The target is the retron system putative HNH endonuclease from *Phascolarctobacterium faecium*; the sequence shown may be one domain of it.

Target sequence: MIYIKKQPCPSCLENYKSKRISSFKHMSLEEPNVKQELRISLLIEQGYVCAYCGSKIDETESIIEHIKCRQNYPELQLEYTNLICSCRGGSNKRSSNPQYPLHCDAHKGADDIPISPLTENCQELFVYDENGEIHDNDNHDAKKTIEVLNLNNKILQNRRKAAIAAYKYLNESDVNWAEELQKIYDNQEHHFKEFYFVLEYYIRNYKLQHY

Starting binder, a minibinder of 94 residues: GDDDDDDDEEEALMRALFPEWERLVDILFDMYRNGEIESDPEKGKRLLREFLTARNLLRSMGAFTPSPYNDDDDDVQIYNKLLRLAEEADDDDN

The two are predicted to dock like this:
């Protein structure tokens, strides 16, 4: 899960909200160009990664996610601080495999998460191992959040493990780990590395600091 | 304009129609995904006409701004199919 320091509300959304009647459903169906401009603003703000799992996302493969769902919090449906981008969470794979595990938005549904991308210290509340498992850092709310988002499913474990493996098997005598850590943040403009906060955790805790 | 009562009546109508449009969209999306528009065509046509009436009134009052945007979003594609079906159902009316 990433921490998102929310930027000011984009002008496209501010202008849309000034209509006499507005809703997220109306924007999606009758003003899809406004929704797409909003999506691009969110993607840029997040470095084109899912706010929950860190999978790469783009303008066609992403969901505008309500942290507080529209059903239970209709007053927040157009509040920019309540909006992030998420991956499809495996929902697009269910047509060919009905047993495909759901995660992120697709698993969360209308449930609340006690830890969100708005929680300033959220990245400190999760720990990762070399097998790509995610666990809470002795935090009850982080444990609940992992369960609601289904972040420790086998598909995500394997993908995080594969991302870590690109660093785990490097010749350590040839690698400057402080430089590699800096490269995670020095990605091309608007694009972070997939699972960058998992890779940051791995480098800091498994390469720079050993106990 | 020249009559504040007319503006109040339009605003009241818009506030009543918008929740109805949202409700009809939800019902019609469910019916479309379940194949019920085809399997219960009289219910489908009735709800499509109600949906089109609400949408066209809201649009005439400036609540909806037309966009020539062609989107690959599945929900937008379903919505545009529902609009075409609603226009067909309206043309079939006696």
């Amino acid at each position: 899960m990433i921490y998102i320091k929310k930027q000011p509300c984009p002008s496209c959304l501010e202008n849309y909200k000034s209509k006499r009647i507005s809703s997220f459903k109306h924007m999606s169906l009758e003003e899809p160009n406004v929704k797409q401009e909003l999506r691009i603003s969110l993607l840029i703000e997040q470095g084109y990664v899912c706010a929950y799992c860190g999978s790469k996302i783009d303008e066609t493969e992403s969901i505008i996610e309500h942290i507080k769902c529209r059903q239970n919090y209709p007053e927040l449906q157009l509040e920019y601080t309540n909006l992030i981008c998420s991956c499809r969470g495996g929902s697009n794979k269910r047509s060919s495999n009905p047993q495909y595990p759901l995660h992120c938005d697709a698993h969360k549904g209308a449930d609340d998460i006690p830890i969100s991308p708005l929680t300033e210290n959220c990245q400190e509340l999760f720990v990762y191992d070399e097998n790509g498992e995610i666990h809470d850092n002795d935090n009850h709310d982080a444990k609940k959040t992992i369960e609601v988002l289904n972040l420790n499913n086998k598909i995500l474990q394997n993908r995080r493990k594969a991302a870590i493996a690109a660093y785990k098997y490097l010749n350590e005598s040839d690698v400057n780990w402080a430089e590699e850590l800096q490269k995670i943040y020095d990605n091309q403009e608007h694009h972070f590395k997939e699972f960058y906060f998992v890779l940051e955790y791995y480098i800091r805790n498994y390469k720079l600091q050993h106990y | 304009g020249d009559d504040d009562d007319d503006d109040d009546e339009e605003e009241a109508l818009m506030r009543a129609l918008f929740p109805e449009w949202e409700r009809l969209v939800d019902i019609l999306f469910d019916m479309y995904r379940n194949g019920e528009i085809e399997s219960d065509p009289e219910k489908g046509k009735r709800l499509l006409r109600e949906f089109l009436t609400a949408r066209n009134l809201l649009r005439s009052m400036g609540a909806f701004t037309p966009s020539p945007y062609n989107d690959d979003d599945d929900d937008v594609q379903i919505y545009n199919k529902l609009l075409r079906l609603a226009e067909e159902a309206d043309d079939d009316d006696n």

The binding outcomes below rest on how well the interfaces of predicted structures score, so structures and outcomes alike are computed, not measured.

Problem: Tyr69 sits in the binder's loop after helix 2, where its ring packs against the target's Pro32. Indicate whether p.Tyr69Pro raises, lowers, or preserves predicted binding to the target.

Solution: It is predicted to raise it, and the mutation is carried forward. Yet the new Pro69 makes no steady contact with the target, so the model shows a contact lost and none gained in its place. The contacts don't explain this gain.

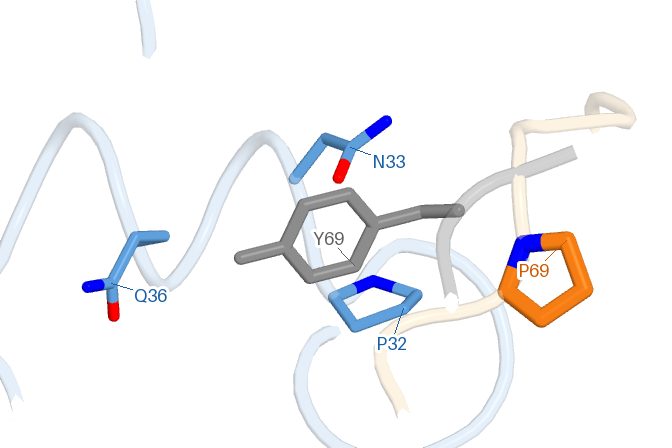
Close-up of p.Tyr69Pro, with the old side chain in gray, the new one in orange and the target's Pro32, Asn33 and Gln36 in blue. Throughout, dashed lines are the polar contacts of just the one model drawn; some don't hold up in repeat predictions, and the text doesn't count them.

Problem: Three binder residues change at once. Arg59, in helix 2, forms a salt bridge with the target's Glu30; Asn70, in the loop, packs on the target's Pro32; Tyr79, in helix 3, packs on the target's Leu29 and Glu30 and hydrogen-bonds to Glu30. How would p.Arg59His/p.Asn70Met/p.Tyr79Gln change the binder's predicted engagement with the target?

Solution: It is predicted to weaken engagement severely, and the working design stays as it was. The model no longer settles on a trustworthy pose, so no new contacts can be read. One plausible factor is that glutamine lacks the aromatic ring Tyr79 lays against Leu29, but the three mutations came together and the blame can't be divided.

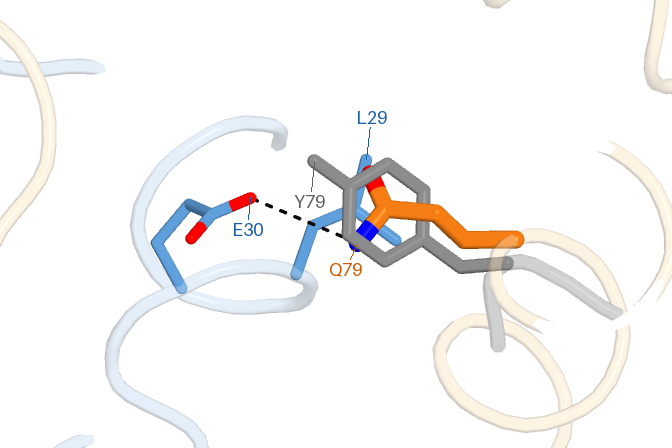
Close-up of p.Tyr79Gln, with the target's Leu29 and Glu30.

Problem: Met14 lies in the binder's helix 1 and packs on the target's Arg20 and Ile21. Should we worry that p.Met14Glu might wreck binding?

Solution: Yes, binding is predicted to worsen, and the mutation is dropped. The interface can't be modelled with confidence, so Glu14's contacts remain unknown. A negative charge might have suited the target's Arg20, but it is a poor partner for the greasy Ile21, and that mismatch probably matters more here.

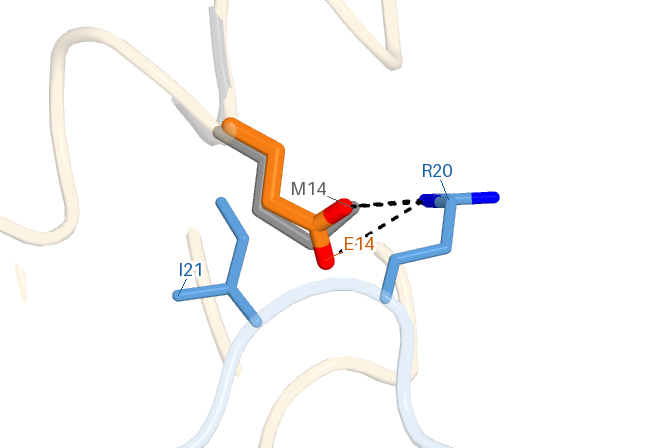
Close-up of p.Met14Glu, with the target's Arg20 and Ile21.

Problem: Asp71 is in the binder's loop just before helix 3 and has no steady contact with the target. With respect to the target, is the p.Asp71Ser variant predicted to be an improvement on the working design?

Solution: Yes, an improvement is predicted, and Ser71 joins the working design. The serine now packs on the target's Pro32. Elsewhere in the binder, Val76 also comes to pack on Pro32, and Thr65 gains a hydrogen bond to the target's Glu30. A likely reason is that a small, uncharged side chain sits more easily beside a proline than a charged aspartate does.

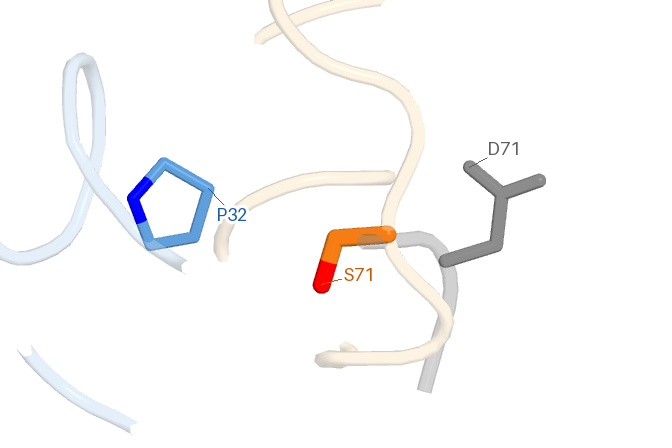
Close-up of p.Asp71Ser, with the target's Pro32.

Problem: Two residues of the binder's helix 1 change together. Glu10 forms a salt bridge with the target's Arg20, and Phe18 packs on the target's Ile21, Ser22, Ser23 and His26. Does p.Glu10Arg/p.Phe18Leu hurt the binder's predicted binding?

Solution: No, the pair is predicted to help, and both mutations are kept. This is surprising on paper. Arg10 now places a positive charge near the target's Arg20, Leu18 packs only on Ile21, and two other binder contacts disappear: Glu11's salt bridge with Arg20 and Thr65's hydrogen bond to Glu30. The listed contacts argue against the gain rather than for it, and the round can't say which mutation is responsible.

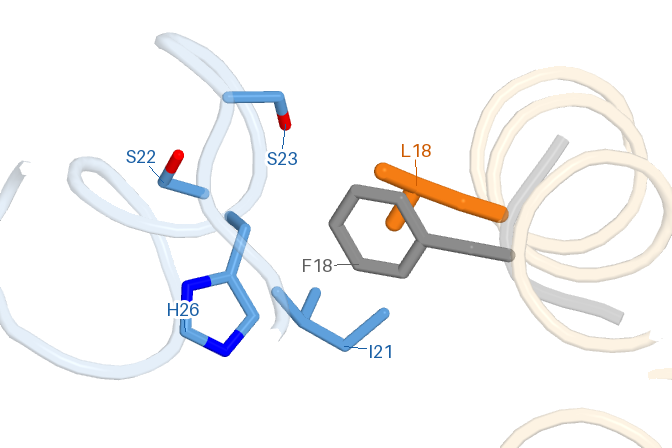
Close-up of p.Phe18Leu, with the target's Ile21, Ser22, Ser23 and His26.

Problem: In the binder's helix 1, Asp26 forms a salt bridge with the target's Lys25. Ser71, in the loop, and Val76, in helix 3, both pack on the target's Pro32. Indicate whether p.Asp26Glu/p.Ser71Ile/p.Val76Lys raises, lowers, or preserves predicted binding.

Solution: It is predicted to lower it by a wide margin, so the working design is unchanged. No dependable pose emerges from which to read the new contacts. Asp26Glu at least keeps the negative charge facing Lys25, whereas Val76Lys puts a charge where a nonpolar side chain met Pro32. That swap may contribute, but nothing here separates the three.

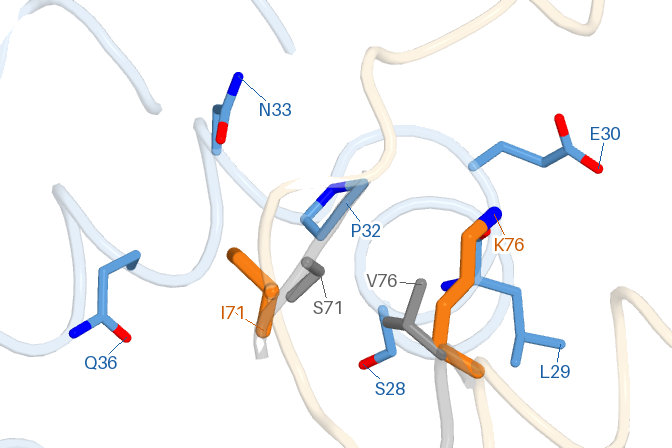
Close-up of p.Val76Lys and p.Ser71Ile, with the target's Ser28, Leu29, Glu30, Pro32, Asn33 and Gln36.

Problem: Three mutations fall in the binder's loop between helices 2 and 3. Phe64 packs on the target's His26 and Glu30, Thr65 makes only fleeting contact with Glu30 and Glu31, and Asn70 has no steady contact. How would p.Phe64Met/p.Thr65Lys/p.Asn70Glu change the binder's predicted engagement with the target?

Solution: It is predicted to strengthen engagement, and all three mutations are carried forward. Met64 packs on the same two target residues as the phenylalanine did, and Glu70 still touches nothing steadily. The clear change is Lys65, which forms a salt bridge with the target's Glu31. Opposite charges meeting there offer a likely reason, though the round doesn't isolate it.

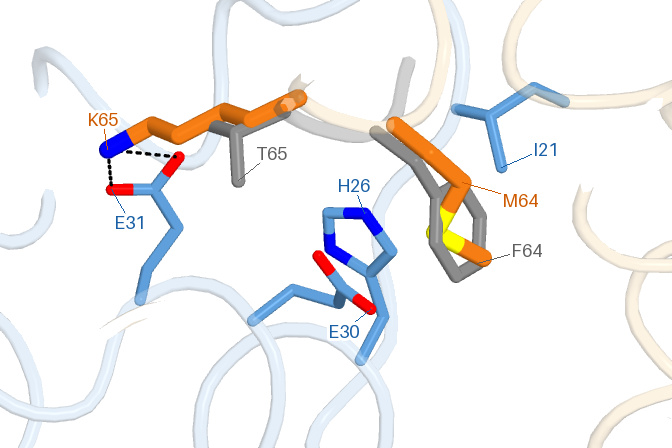
Close-up of p.Phe64Met and p.Thr65Lys, with the target's Ile21, His26, Glu30 and Glu31.

Problem: Asp2 in helix 1, Arg46 in helix 2 and Pro68 in the loop of the binder all lack steady target contacts. Should we worry that p.Asp2Gly/p.Arg46Glu/p.Pro68Val might wreck binding?

Solution: No, it seems to leave predicted binding alone, and the working design stands. Val68 does pack on the target's Glu30 and Pro32, but Pro69 gives up its packing on Glu30 and Ser71 its packing on Pro32. The new contact may simply replace the old ones. Gly2 and Glu46 still touch nothing steadily.

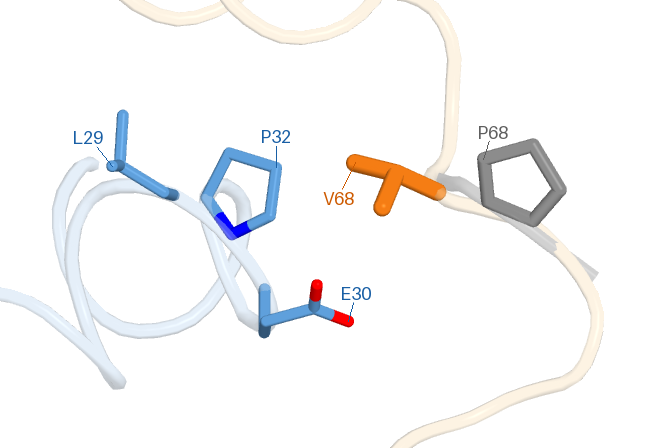
Close-up of p.Pro68Val, with the target's Leu29, Glu30 and Pro32.

Problem: Asp6 lies in the binder's helix 1 and Asp90 in its helix 3, neither in steady contact with the target. Is the p.Asp6Ser/p.Asp90Thr variant predicted to be an improvement on the working design?

Solution: No, the two are predicted to be roughly equal, and the mutations are not adopted. Ser6 and Thr90 make no steady contact either. Removing two negative charges away from the interface probably gives the target little to notice.

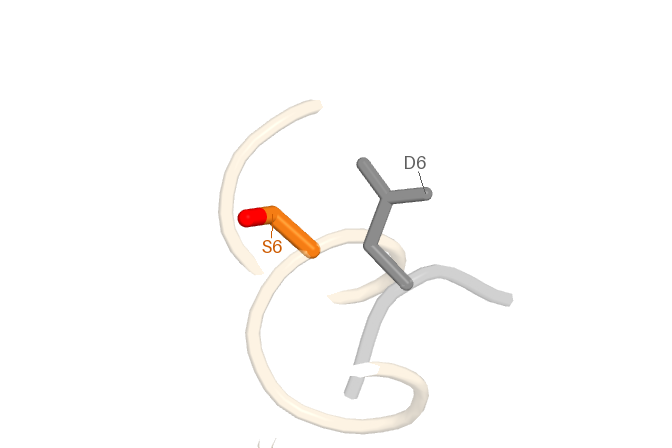
Close-up of p.Asp6Ser, where no target residue is close enough to be drawn.

Problem: Asp7, in the binder's helix 1, has no steady target contact. Does p.Asp7Glu hurt the binder's predicted binding?

Solution: No, predicted binding is essentially unchanged, and the working design keeps Asp7. The model does show something new: Glu7 forms a salt bridge with the target's Arg20. The longer side chain likely lets the same negative charge reach Arg20, yet the extra pairing brings no clear predicted benefit.

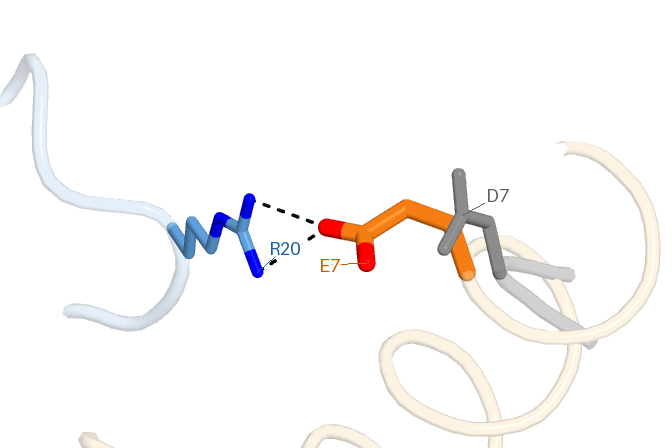
Close-up of p.Asp7Glu, with the target's Arg20.

Problem: Asp8 is another acidic residue of the binder's helix 1 without a steady target contact. Indicate whether p.Asp8Ala raises, lowers, or preserves predicted binding.

Solution: It is predicted to preserve it, and the working design is retained. Ala8 touches the target no more than Asp8 did. The charge at this position is probably not being used by the interface.

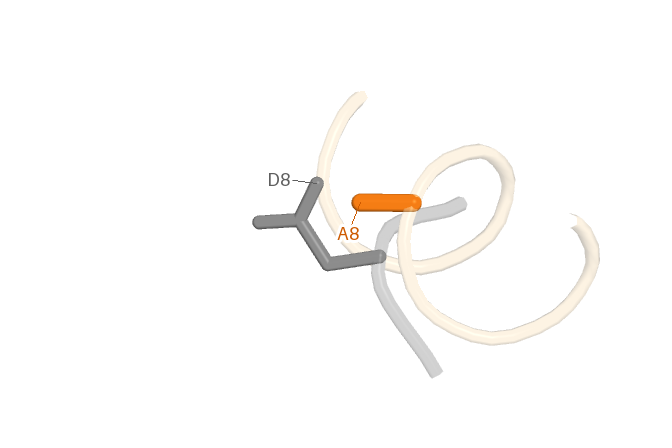
Close-up of p.Asp8Ala, where no target residue is close enough to be drawn.

Problem: Val25 sits in the binder's helix 1 and packs on the target's Lys25. How would p.Val25Pro change the binder's predicted engagement with the target?

Solution: It is predicted to weaken engagement drastically, and the mutation is rejected. The modelled complex loses its reliable pose, leaving Pro25's contacts unreadable. Proline fits badly within a helix, and this helix carries much of the interface, so damage to its shape is the likely cause.

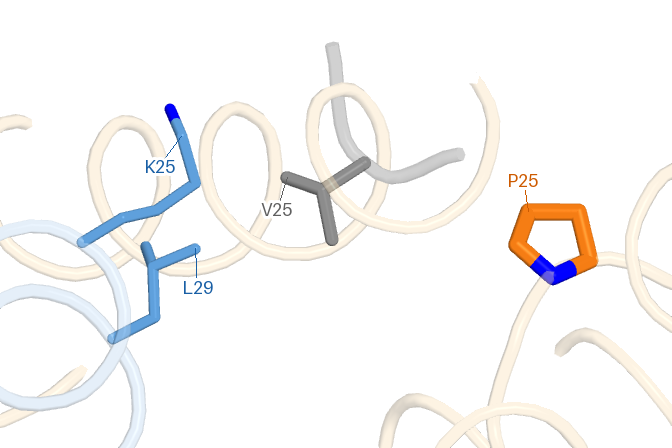
Close-up of p.Val25Pro, the variant laid onto the earlier design's pose, with the target's Lys25 and Leu29.

Problem: Arg59, in the binder's helix 2, paired with the target's Glu30 in an earlier working design but has no steady contact in the present one. Should we worry that p.Arg59Val might wreck binding?

Solution: No, predicted binding stays about level, and the working design is kept. Val59 makes no steady contact either. With the salt bridge already absent, giving up the positive charge probably costs little.

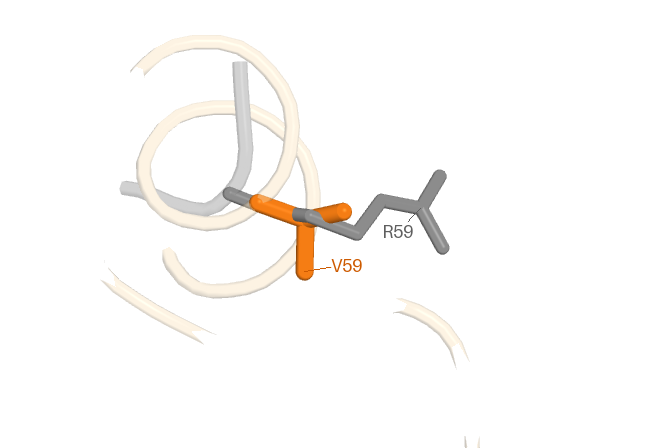
Close-up of p.Arg59Val, where no target residue is close enough to be drawn.

Problem: Asn34 lies at the far end of the binder's helix 1, out of steady contact with the target. Is the p.Asn34Ser variant predicted to be an improvement on the working design?

Solution: No, it comes out roughly equal in the predictions, so Asn34 remains. Ser34 has no steady contact, and exchanging one small polar residue for another probably changes little that the target can feel.

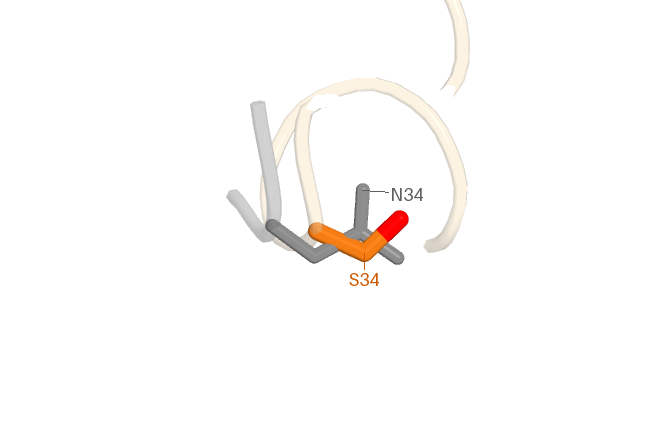
Close-up of p.Asn34Ser, where no target residue is close enough to be drawn.

Problem: Gly44 is in the binder's helix 2 and doesn't steadily touch the target. Does p.Gly44Ala hurt the binder's predicted binding?

Solution: No, the prediction is essentially unchanged, and the working design carries on with Gly44. Ala44 adds only a small nonpolar group, and it too makes no steady contact.

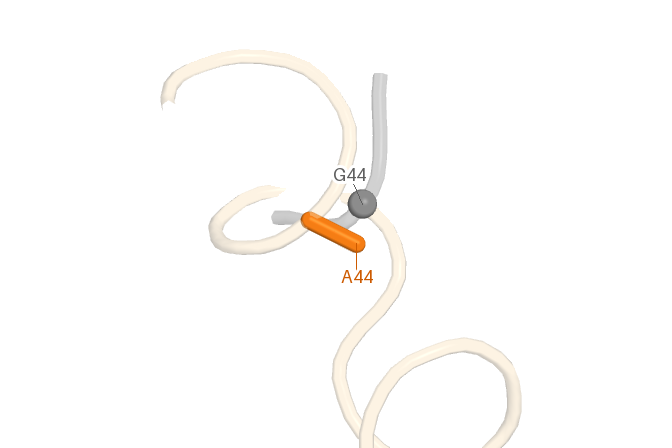
Close-up of p.Gly44Ala, where no target residue is close enough to be drawn.

Problem: Asp92 sits near the end of the binder's helix 3, without a steady target contact. Indicate whether p.Asp92Leu raises, lowers, or preserves predicted binding.

Solution: It is predicted to preserve it, and the mutation is not taken up. Leu92 finds no steady partner on the target. A greasy side chain probably helps only where it has a surface to pack against.

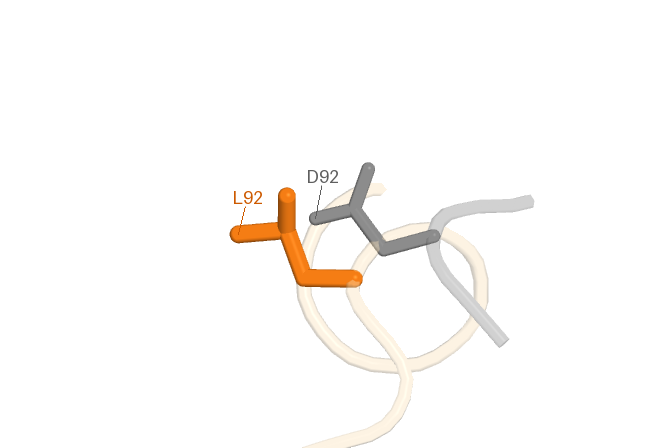
Close-up of p.Asp92Leu, where no target residue is close enough to be drawn.

Problem: Ala63 is in the binder's loop after helix 2, and its backbone hydrogen-bonds to the target's His26. How would p.Ala63His change the binder's predicted engagement with the target?

Solution: It leaves predicted engagement about unchanged, and the working design keeps Ala63. His63 has no steady contact, and the binder also loses Lys65's salt bridge with Glu31 and the packing of Met64 and Pro69 on Glu30. In exchange, Arg59 forms a salt bridge with Glu30, Arg55 packs on Glu30 and Leu18 packs on Ser23. These gains may offset the losses.

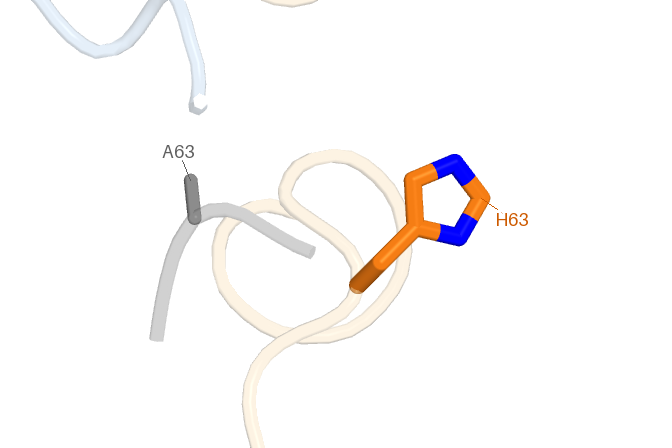
Close-up of p.Ala63His, the old binder laid onto the new pose, where no target residue is close enough to be drawn.

The overall best is the working design as it now stands, carrying p.Glu10Arg/p.Phe18Leu/p.Phe64Met/p.Thr65Lys/p.Tyr69Pro/p.Asn70Glu/p.Asp71Ser. It is predicted to bind far better than the start.

Final binder: GDDDDDDDEREALMRALLPEWERLVDILFDMYRNGEIESDPEKGKRLLREFLTARNLLRSMGAMKPSPPESDDDDVQIYNKLLRLAEEADDDDN

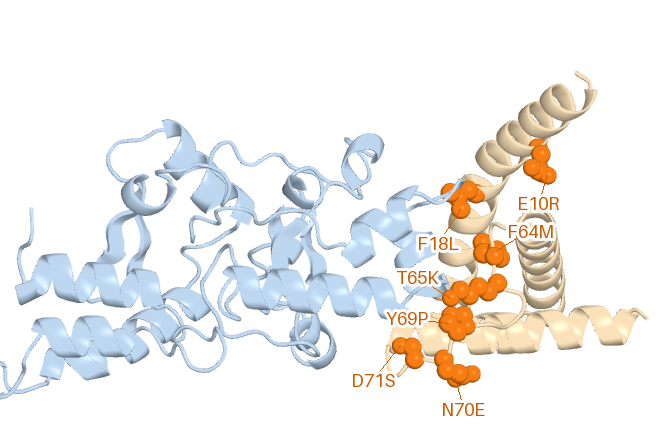
The whole final complex, with the target in pale blue, the binder in pale orange and the side chains that differ from the start as orange spheres.

What does this target want from a binder? The predictions favor a first helix with a nonpolar face: Met14 and Leu18 on the target's Ile21, Trp21 across Lys25, His26 and Leu29, and Val25 on Lys25. Acidic side chains work beside it, with Glu11 pairing with Arg20 and Asp26 with Lys25. Around the target's acidic Glu30 and Glu31, basic side chains suit, as with Arg55 and Lys65, though Lys65 arrived with two other mutations. Near Pro32, small or nonpolar residues are favored: Pro69, Ser71 and Val76. Tyr79 adds an aromatic ring against Leu29 and a hydrogen bond to Glu30.

The predictions advise against a charge at position 14 and a proline at position 25. They urge caution in changing 59, 70 and 79 together, or 26, 71 and 76 together, although neither group reveals its culprit; Arg59 alone later proves replaceable by valine. The benefit of Arg10 with Leu18 also remains unassigned. Positions away from the target, such as 8, 34, 44 and 92, tolerate the changes tried but offer no predicted gain. Even a new contact, like Glu7's with Arg20, is no guarantee of stronger predicted binding.